User: Here are the two chains. The target is a dinitrogenase iron-molybdenum cofactor biosynthesis protein from Thermodesulfobacteriota, possibly one domain of it.
Target: MTRKTIAVPSMHPGGLDAMRAGHFGHCDVFTLVSVENNEIKDITIVENPPHTQGGCIGPVNTLYSNGAHALIVGGIGMRPLMGFRQYGIDVYYGPQGETVREVVDLLLRGELELIGDHQVCGGGGRMM
The binder is a nanobody, numbered straight along its chain.
Starting binder: EVQLVESGGGLVQPGGSLRLSCAASGRTSSITMMGWFRQAPGQEREFVALILVGAGLTDYSDSAKGRFTISRDNAKNTVYLQMNSLKPEDTGVYFCAATLWGYSVFSYWGQGTQVTVSS

Predicted starting complex, target first:
Amino acid sequence: MTRKTIAVPSMHPGGLDAMRAGHFGHCDVFTLVSVENNEIKDITIVENPPHTQGGCIGPVNTLYSNGAHALIVGGIGMRPLMGFRQYGIDVYYGPQGETVREVVDLLLRGELELIGDHQVCGGGGRMM
Amino acid sequence: EVQLVESGGGLVQPGGSLRLSCAASGRTSSITMMGWFRQAPGQEREFVALILVGAGLTDYSDSAKGRFTISRDNAKNTVYLQMNSLKPEDTGVYFCAATLWGYSVFSYWGQGTQVTVSS
Repeated sequence: MTRKTIAVPSMHPGGLDAMRAGHFGHCDVFTLVSVENNEIKDITIVENPPHTQGGCIGPVNTLYSNGAHALIVGGIGMRPLMGFRQYGIDVYYGPQGETVREVVDLLLRGELELIGDHQVCGGGGRMM
Repeated sequence: EVQLVESGGGLVQPGGSLRLSCAASGRTSSITMMGWFRQAPGQEREFVALILVGAGLTDYSDSAKGRFTISRDNAKNTVYLQMNSLKPEDTGVYFCAATLWGYSVFSYWGQGTQVTVSS
């Protein structure tokens, strides 16, 4: 039995019906989606601290300290990506235009790919 | 339940160096991130540097990059800020801060140590 927490950068107010934020570090909140047996079980909304308090690395700590196992983004810088990798948090590329629920469902169906190093060029990285 | 004590501040001429220390005590095993902030009179407290305790990654404000280095001694629960090439603009009270597991923001702060850069 494995319960996983999937983080999704989200527009306010967050939640499953919220639209995703395009960039990892510039979202209003993070929606943390608890998944077990390929089913969504629960959600938690975590505020994203002001980016003026820690550059691009602060949100890495935010997700780590709140128990995230995976993250779905539309774009991410190399330094945050390295931080997530060091913490063992998998980072997936999610297509634009979906709600939190939609992109989590894609992940659960195995339709998203891990972000590679060449995809970290300032939001909207290359598709695999 | 976490206490932070800064030291190492002082008066230095422009171009000089200082090394600040911040010793953490209490529930230090719960600390996930530590950092340095500074505040000049009449100004808002501003970010200087941070370090992720587990991953060891660091980040800096634009004004600190290339001149300041944050580091941590895990065995002593102490973070350092090596400040080189100091400028009068660096004058202020420097605060150590920490974030604990389960939190998103710096919630524990030291008393601050004064740094004065003046000819």
Where does it sit?

Expert: It sits on a patch of the target made of a helix (Ile57 to Asn66), a glycine-rich loop just before it (Gln53 to Cys56), and a second helical stretch (Arg79 to Tyr87), with Pro49 at one edge. The binder's second loop supplies Leu50 and Leu52, which lie against target Ile57, and Asp59, which bonds to the backbone of target Cys56. Its third loop places Trp101 on target Tyr64 and Ser65. Structures and effects alike are computed, not measured: each effect comes from comparing how a structure-prediction model rates the interface before and after a change.

User: The first trial is p.Ser104Arg, in the third loop. What happens?

Expert: The mutation is predicted to weaken binding, so the starting design stays the working design. Ser104 rests against target Pro49 and Thr62, while the model finds no reliable placement for Arg104. A likely reason is size: a long, charged side chain replaces a very small one.

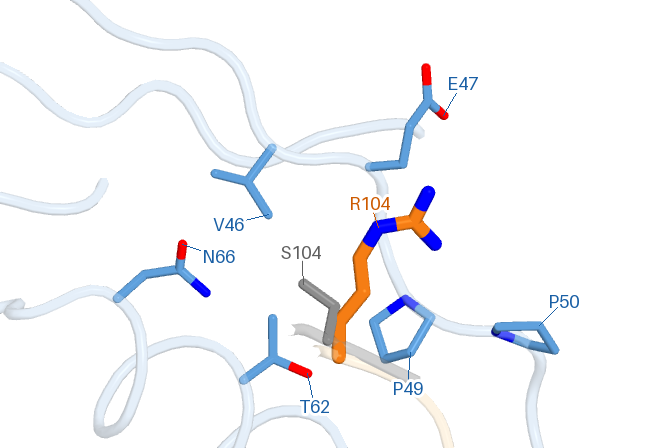
Close-up of p.Ser104Arg, with the old side chain in gray, the new one in orange and target residues including Pro49 and Thr62 in blue. Only one of the repeated predictions is pictured each time, with dashes for its possible hydrogen bonds; the text follows the consensus of the predictions, so the two can differ.

User: What about p.Trp101Lys, also in the third loop?

Expert: It is a poorer predicted binder, and the working design is unchanged. Trp101 lies on target Tyr64 and Ser65; Lys101 has no dependable modelled position there. Lysine probably cannot replace the broad aromatic surface that tryptophan offers Tyr64.

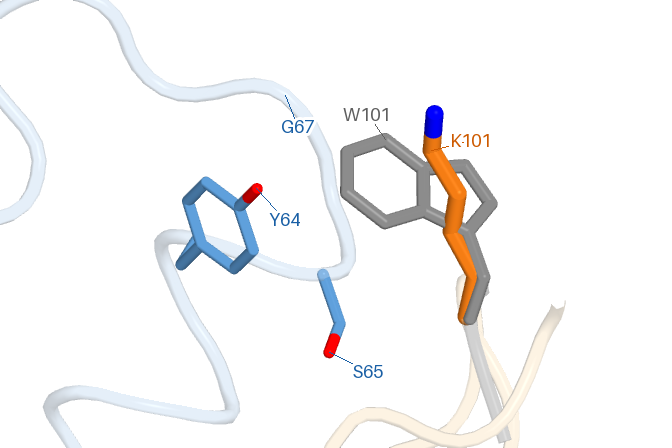
Close-up of p.Trp101Lys beside target Tyr64, Ser65 and Gly67.

User: And p.Trp101Asn at the same position?

Expert: This one is strongly disfavored by the calculation, and it is not kept. The same contacts with target Tyr64 and Ser65 are at stake, and Asn101 is not placed with confidence. Asparagine is small and polar as well as non-aromatic, which may explain the large loss.

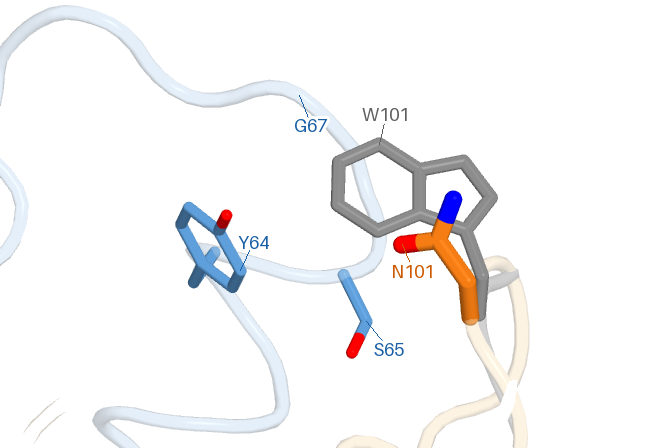
Close-up of p.Trp101Asn beside target Tyr64, Ser65 and Gly67.

User: The next trial combines p.Thr32Gln in the first loop, p.Ala55Val in the second and p.Ser104Val in the third.

Expert: Together they are expected to hurt binding badly, and the working design stands. Thr32 hydrogen-bonds to target Asn61, the backbone of Ala55 bonds to target Tyr87, and Ser104 touches Pro49 and Thr62. None of the three replacements gets a trustworthy pose, so the contacts cannot show which mutation does the damage.

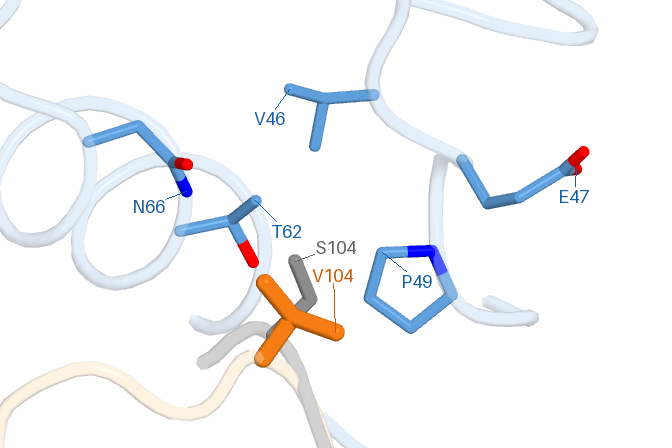
Close-up of p.Ser104Val near target Pro49, Thr62 and neighboring residues.

User: Now p.Leu57Met, toward the end of the second loop.

Expert: The mutation is predicted to strengthen binding, and it joins the working design. Leu57 only grazes target Arg79, Met82 and Gly83, whereas Met57 makes firm contact with Ile57, Arg79 and Gly83 of the target. Methionine's longer, flexible side chain may reach this surface better. The gain outweighs some losses, including contact between binder Leu52 and target Tyr87.

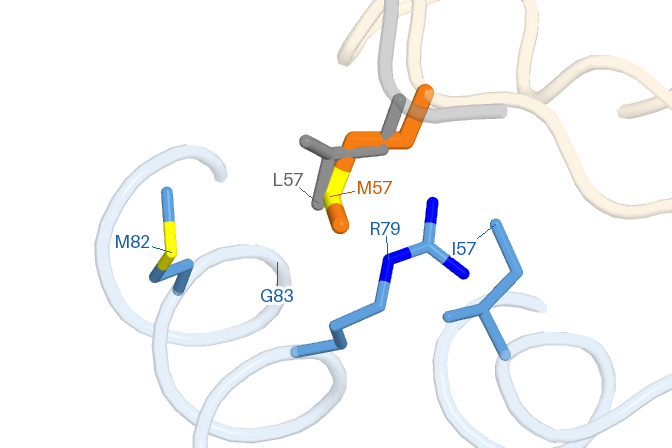
Close-up of p.Leu57Met with target Ile57, Arg79, Met82 and Gly83.

User: With Met57 in place, what does p.Ala55Ile do?

Expert: The modelled interaction gets stronger again, so Ile55 is carried forward. Ala55 touches target Gln86 and Tyr87 and bonds to both through its backbone. Ile55 gives up those bonds but keeps the contacts and adds Gly83. The larger nonpolar side chain probably covers more of the target, enough to offset the lost bonds.

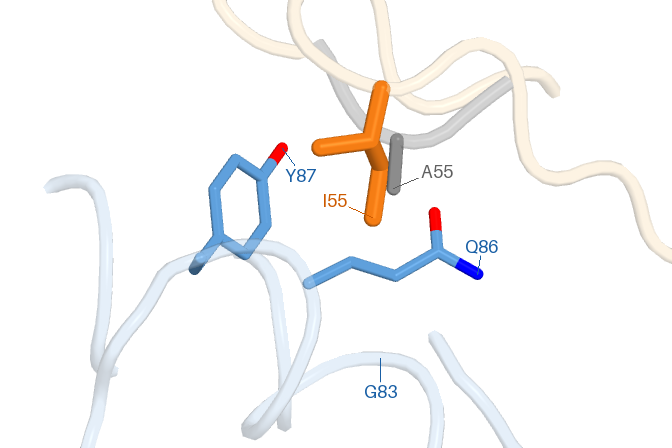
Close-up of p.Ala55Ile with target Gly83, Gln86 and Tyr87.

User: Here is p.Trp101Lys once more, this time on the improved design.

Expert: It is a far poorer predicted binder than the working design, which stays as it is. Trp101 now reaches target Gly67 as well as Tyr64 and Ser65, while Lys101 keeps only a faint touch on Ser65. Binder Thr32 also loses its contact with Tyr64. Again, the missing aromatic surface is the likeliest reason.

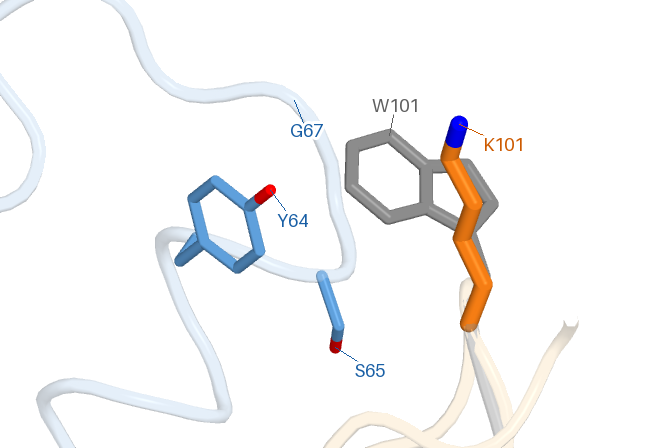
Close-up of p.Trp101Lys in the improved design, with target Tyr64, Ser65 and Gly67.

User: What about p.Leu52Gln, in the second loop?

Expert: The calculation disfavors it heavily, and Leu52 remains. That leucine sits against target Ile57, Val60 and Asn61, and Gln52 has no clear modelled position. A polar side chain is probably a bad match for nonpolar Ile57 and Val60.

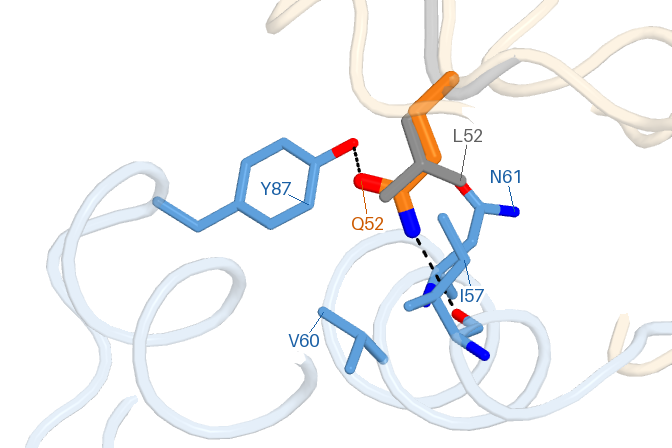
Close-up of p.Leu52Gln with target Ile57, Val60, Asn61 and Tyr87.

User: And p.Leu50Arg, close by?

Expert: Predicted binding weakens sharply, so this mutation is dropped too. Leu50 rests on target Ile57, and the model cannot place Arg50 reliably. Putting a positive charge where a nonpolar side chain meets isoleucine is a plausible cause.

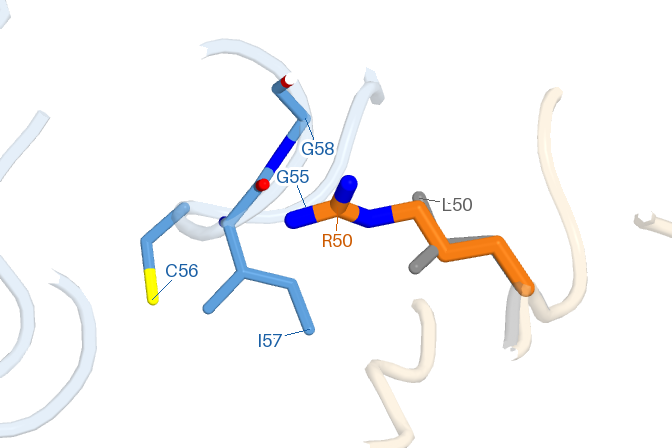
Close-up of p.Leu50Arg, laid onto the earlier design's pose, with target Gly55, Cys56, Ile57 and Gly58.

User: The next trial takes p.Leu50Ala, p.Leu52Asn and p.Gly102Asp together.

Expert: The trio is expected to hurt binding severely, and the working design holds. Leu50 and Leu52 both cover target Ile57, and Gly102 pairs backbone to backbone with target Ser65. No replacement is confidently posed. Losing nonpolar surface at 50 and 52 may contribute, but the trial cannot separate the three.

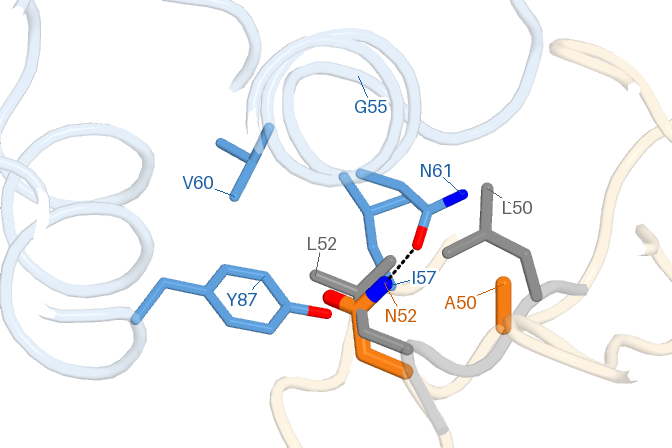
Close-up of p.Leu52Asn and p.Leu50Ala with target Gly55, Ile57, Val60, Asn61 and Tyr87.

User: Next come p.Asp59Glu in the second loop, with p.Gly102Thr and p.Tyr103Val in the third.

Expert: This combination is a poorer predicted binder and is not adopted. Asp59 forms a salt bridge with target Arg79 and bonds to the backbone of Cys56. Glu59 keeps the Cys56 bond and adds one to the backbone of Ile57, but the salt bridge is gone. Thr102 preserves the backbone pairing with Ser65, while Val103 loses the backbone bond that Tyr103 makes there. Either loss could matter; neither can be singled out.

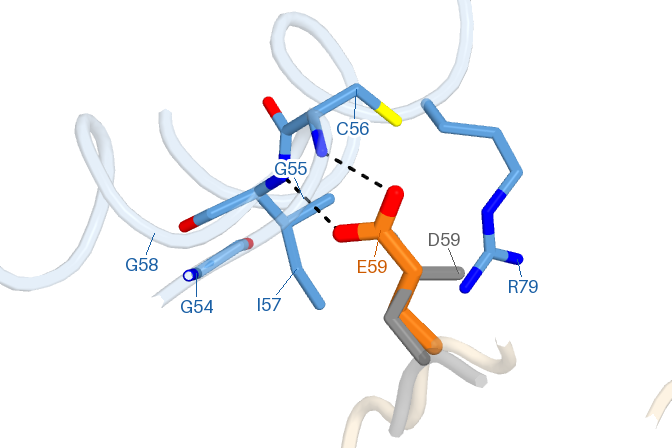
Close-up of p.Asp59Glu with target Cys56, Ile57, Arg79 and nearby glycines.

User: What does p.Met33Val do in the first loop?

Expert: It is predicted to weaken binding by a large margin, so Met33 stays. The contacts don't explain this: methionine and valine both rest on target Asn61. Valine is shorter and may fill the space less well, but that is only a guess.

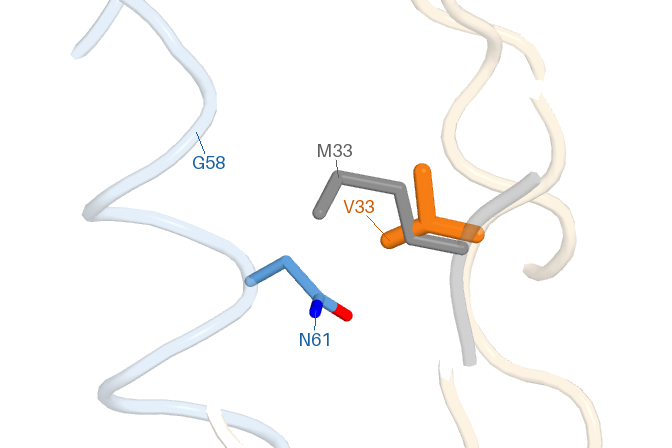
Close-up of p.Met33Val with target Gly58 and Asn61.

User: Now p.Leu52Phe and p.Gly54Trp in the second loop, plus p.Gly102Leu in the third.

Expert: The modelled interaction gets much weaker, and nothing is carried forward. Leu52 covers target Ile57, Val60 and Asn61, Gly54 just brushes Tyr87, and Gly102 pairs with the Ser65 backbone. All three new residues lack a confident pose. Added bulk is a possible problem, though the trial doesn't say at which position.

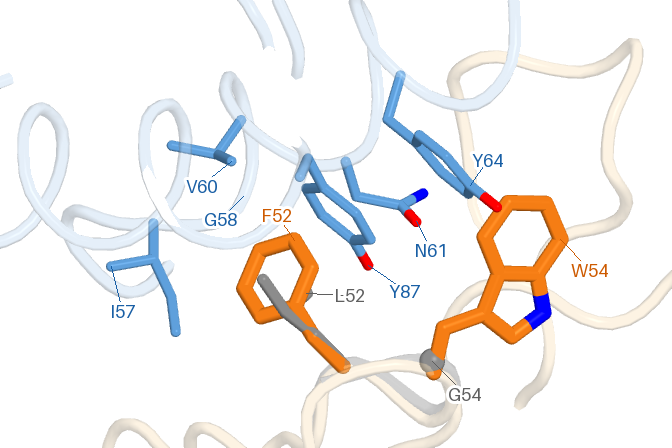
Close-up of p.Leu52Phe and p.Gly54Trp, laid onto the earlier design's pose, with target Ile57, Val60, Asn61, Tyr64 and Tyr87 among the residues drawn.

User: Another second-loop set: p.Leu52Phe, p.Ile55Ser and p.Thr58Ala.

Expert: The calculation strongly disfavors the set, and the working design survives. Ile55 covers target Gly83, Gln86 and Tyr87, and the backbone of Thr58 bonds to Arg79. The model is unsure of all three replacements. Serine offers less nonpolar surface than isoleucine, which may be part of the loss, but the mutations are not tested apart.

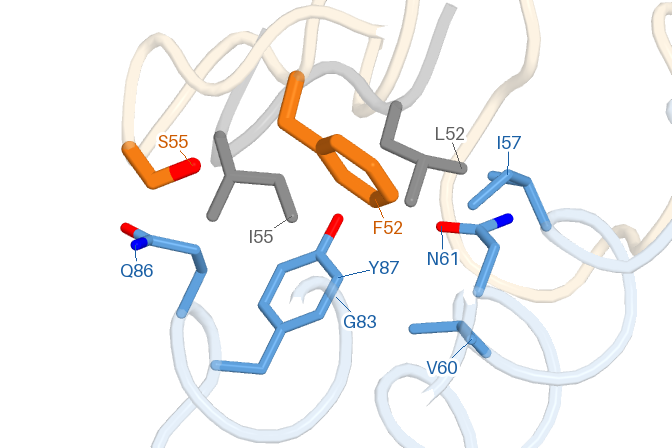
Close-up of p.Leu52Phe and p.Ile55Ser with target Ile57, Val60, Asn61, Gly83, Gln86 and Tyr87.

User: What about p.Gly54Ser with p.Thr99Val and p.Tyr103Gly?

Expert: Together they make a better predicted binder, and all three enter the working design. Ser54 and Val99 make only faint contacts, with target Tyr64 and Tyr87 and with Asn61 and Ser65 respectively. The clearest change is at 103, where the backbone bonds to Asn66 as well as Ser65. With no side chain, glycine may let the backbone come closer, but the credit belongs to the group.

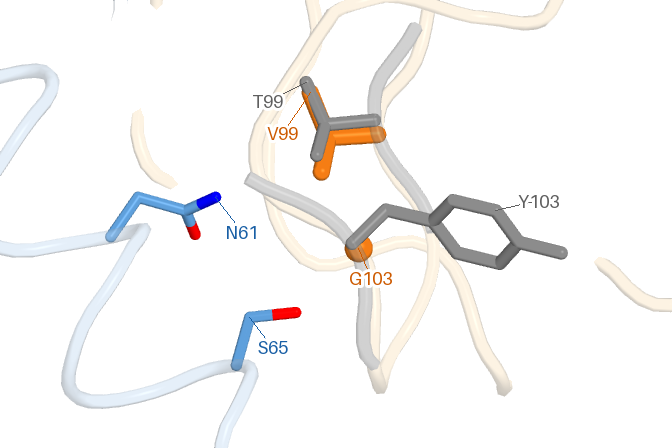
Close-up of p.Tyr103Gly and p.Thr99Val with target Asn61 and Ser65.

User: From there, p.Ser54Leu, p.Ile55Trp and p.Gly103Ser?

Expert: These are expected to hurt binding greatly, so they are left out. There are gains: Leu54 settles on target Tyr87, and the side chain of Trp55 bonds to the backbone of Gln86. But Trp55 loses Gly83, Ser103 loses the backbone bond to Asn66, and Met57 loses Met82. Tryptophan's size may be a poor fit, though the contacts are too mixed to settle the cause.

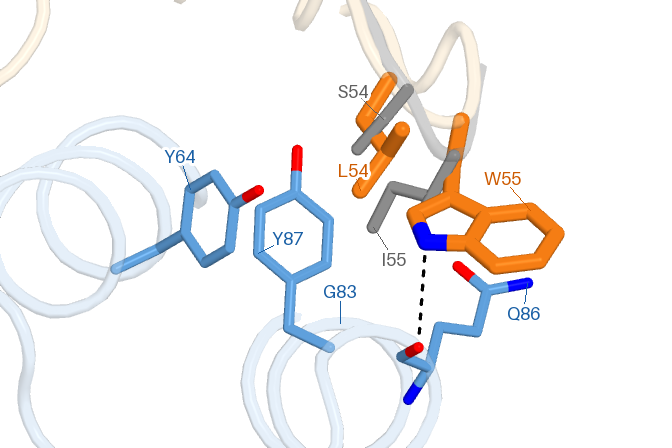
Close-up of p.Ile55Trp and p.Ser54Leu with target Tyr64, Gly83, Gln86 and Tyr87.

User: And p.Ser54Leu with p.Ile55Val and p.Gly103Lys?

Expert: Predicted binding weakens here as well, and the working design is kept. Leu54 gains firm contact with target Tyr64 and Tyr87, but the smaller Val55 no longer reaches Gly83, and Lys103 barely meets Ser65 and Asn66, without the backbone bonds of Gly103. Those losses may outweigh the gain, in shares the trial leaves open.

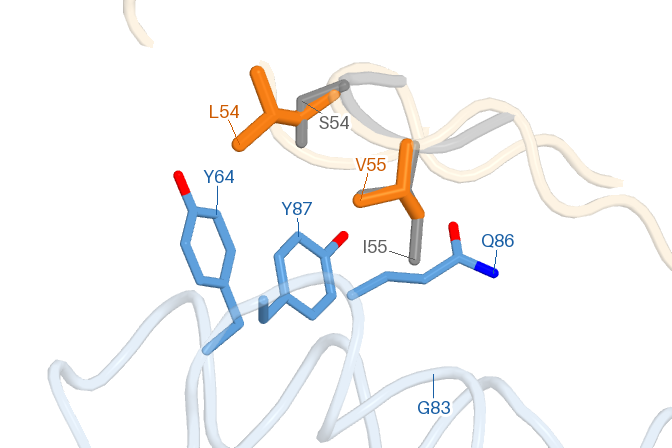
Close-up of p.Ile55Val and p.Ser54Leu with target Tyr64, Gly83, Gln86 and Tyr87.

User: So which design comes out on top?

Expert: The best is the working design with Ser54, Ile55, Met57, Val99 and Gly103, predicted to bind far better than the start.
Final binder: EVQLVESGGGLVQPGGSLRLSCAASGRTSSITMMGWFRQAPGQEREFVALILVSIGMTDYSDSAKGRFTISRDNAKNTVYLQMNSLKPEDTGVYFCAAVLWGGSVFSYWGQGTQVTVSS

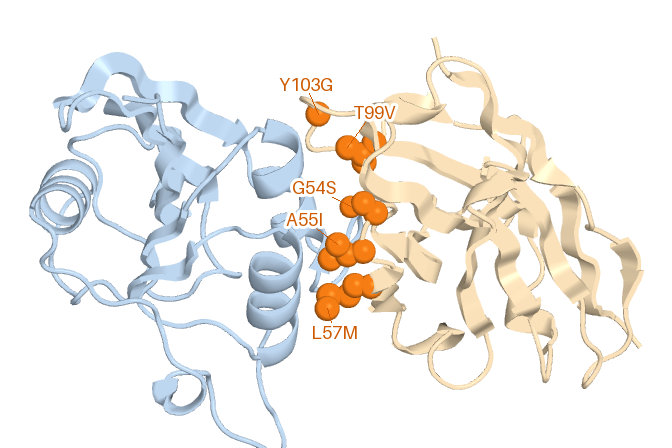
The whole final complex, with the target in pale blue, the binder in pale orange and the side chains that differ from the start as orange spheres.

User: What does this target want from a binder, then?

Expert: The predictions favor nonpolar side chains at 50 and 52 against target Ile57 and Val60: Arg50 and Gln52 each fail alone. Phe52 fails only in company, so it remains unresolved. Position 101 calls for an aromatic residue on Tyr64, since both lysine and asparagine do poorly there.

Along the second helical stretch, Met57 beats leucine and Ile55 beats alanine, each tested singly. Serine, valine and tryptophan at 55 appear only within losing groups. Met33 is favored over valine, for reasons the contacts don't reveal.

Asp59 is worth keeping for its salt bridge to Arg79, though glutamate is tried only alongside other changes. Around 102 and 103, the aim is to preserve backbone bonds to Ser65 and Asn66; Gly103 suits this, but its benefit is never isolated. At 104, avoid a long, charged side chain such as arginine. More broadly, avoid putting charge or polarity where the binder meets Ile57, and don't count on one new contact to make up for several lost ones. Whether any of these designs really binds is still unknown.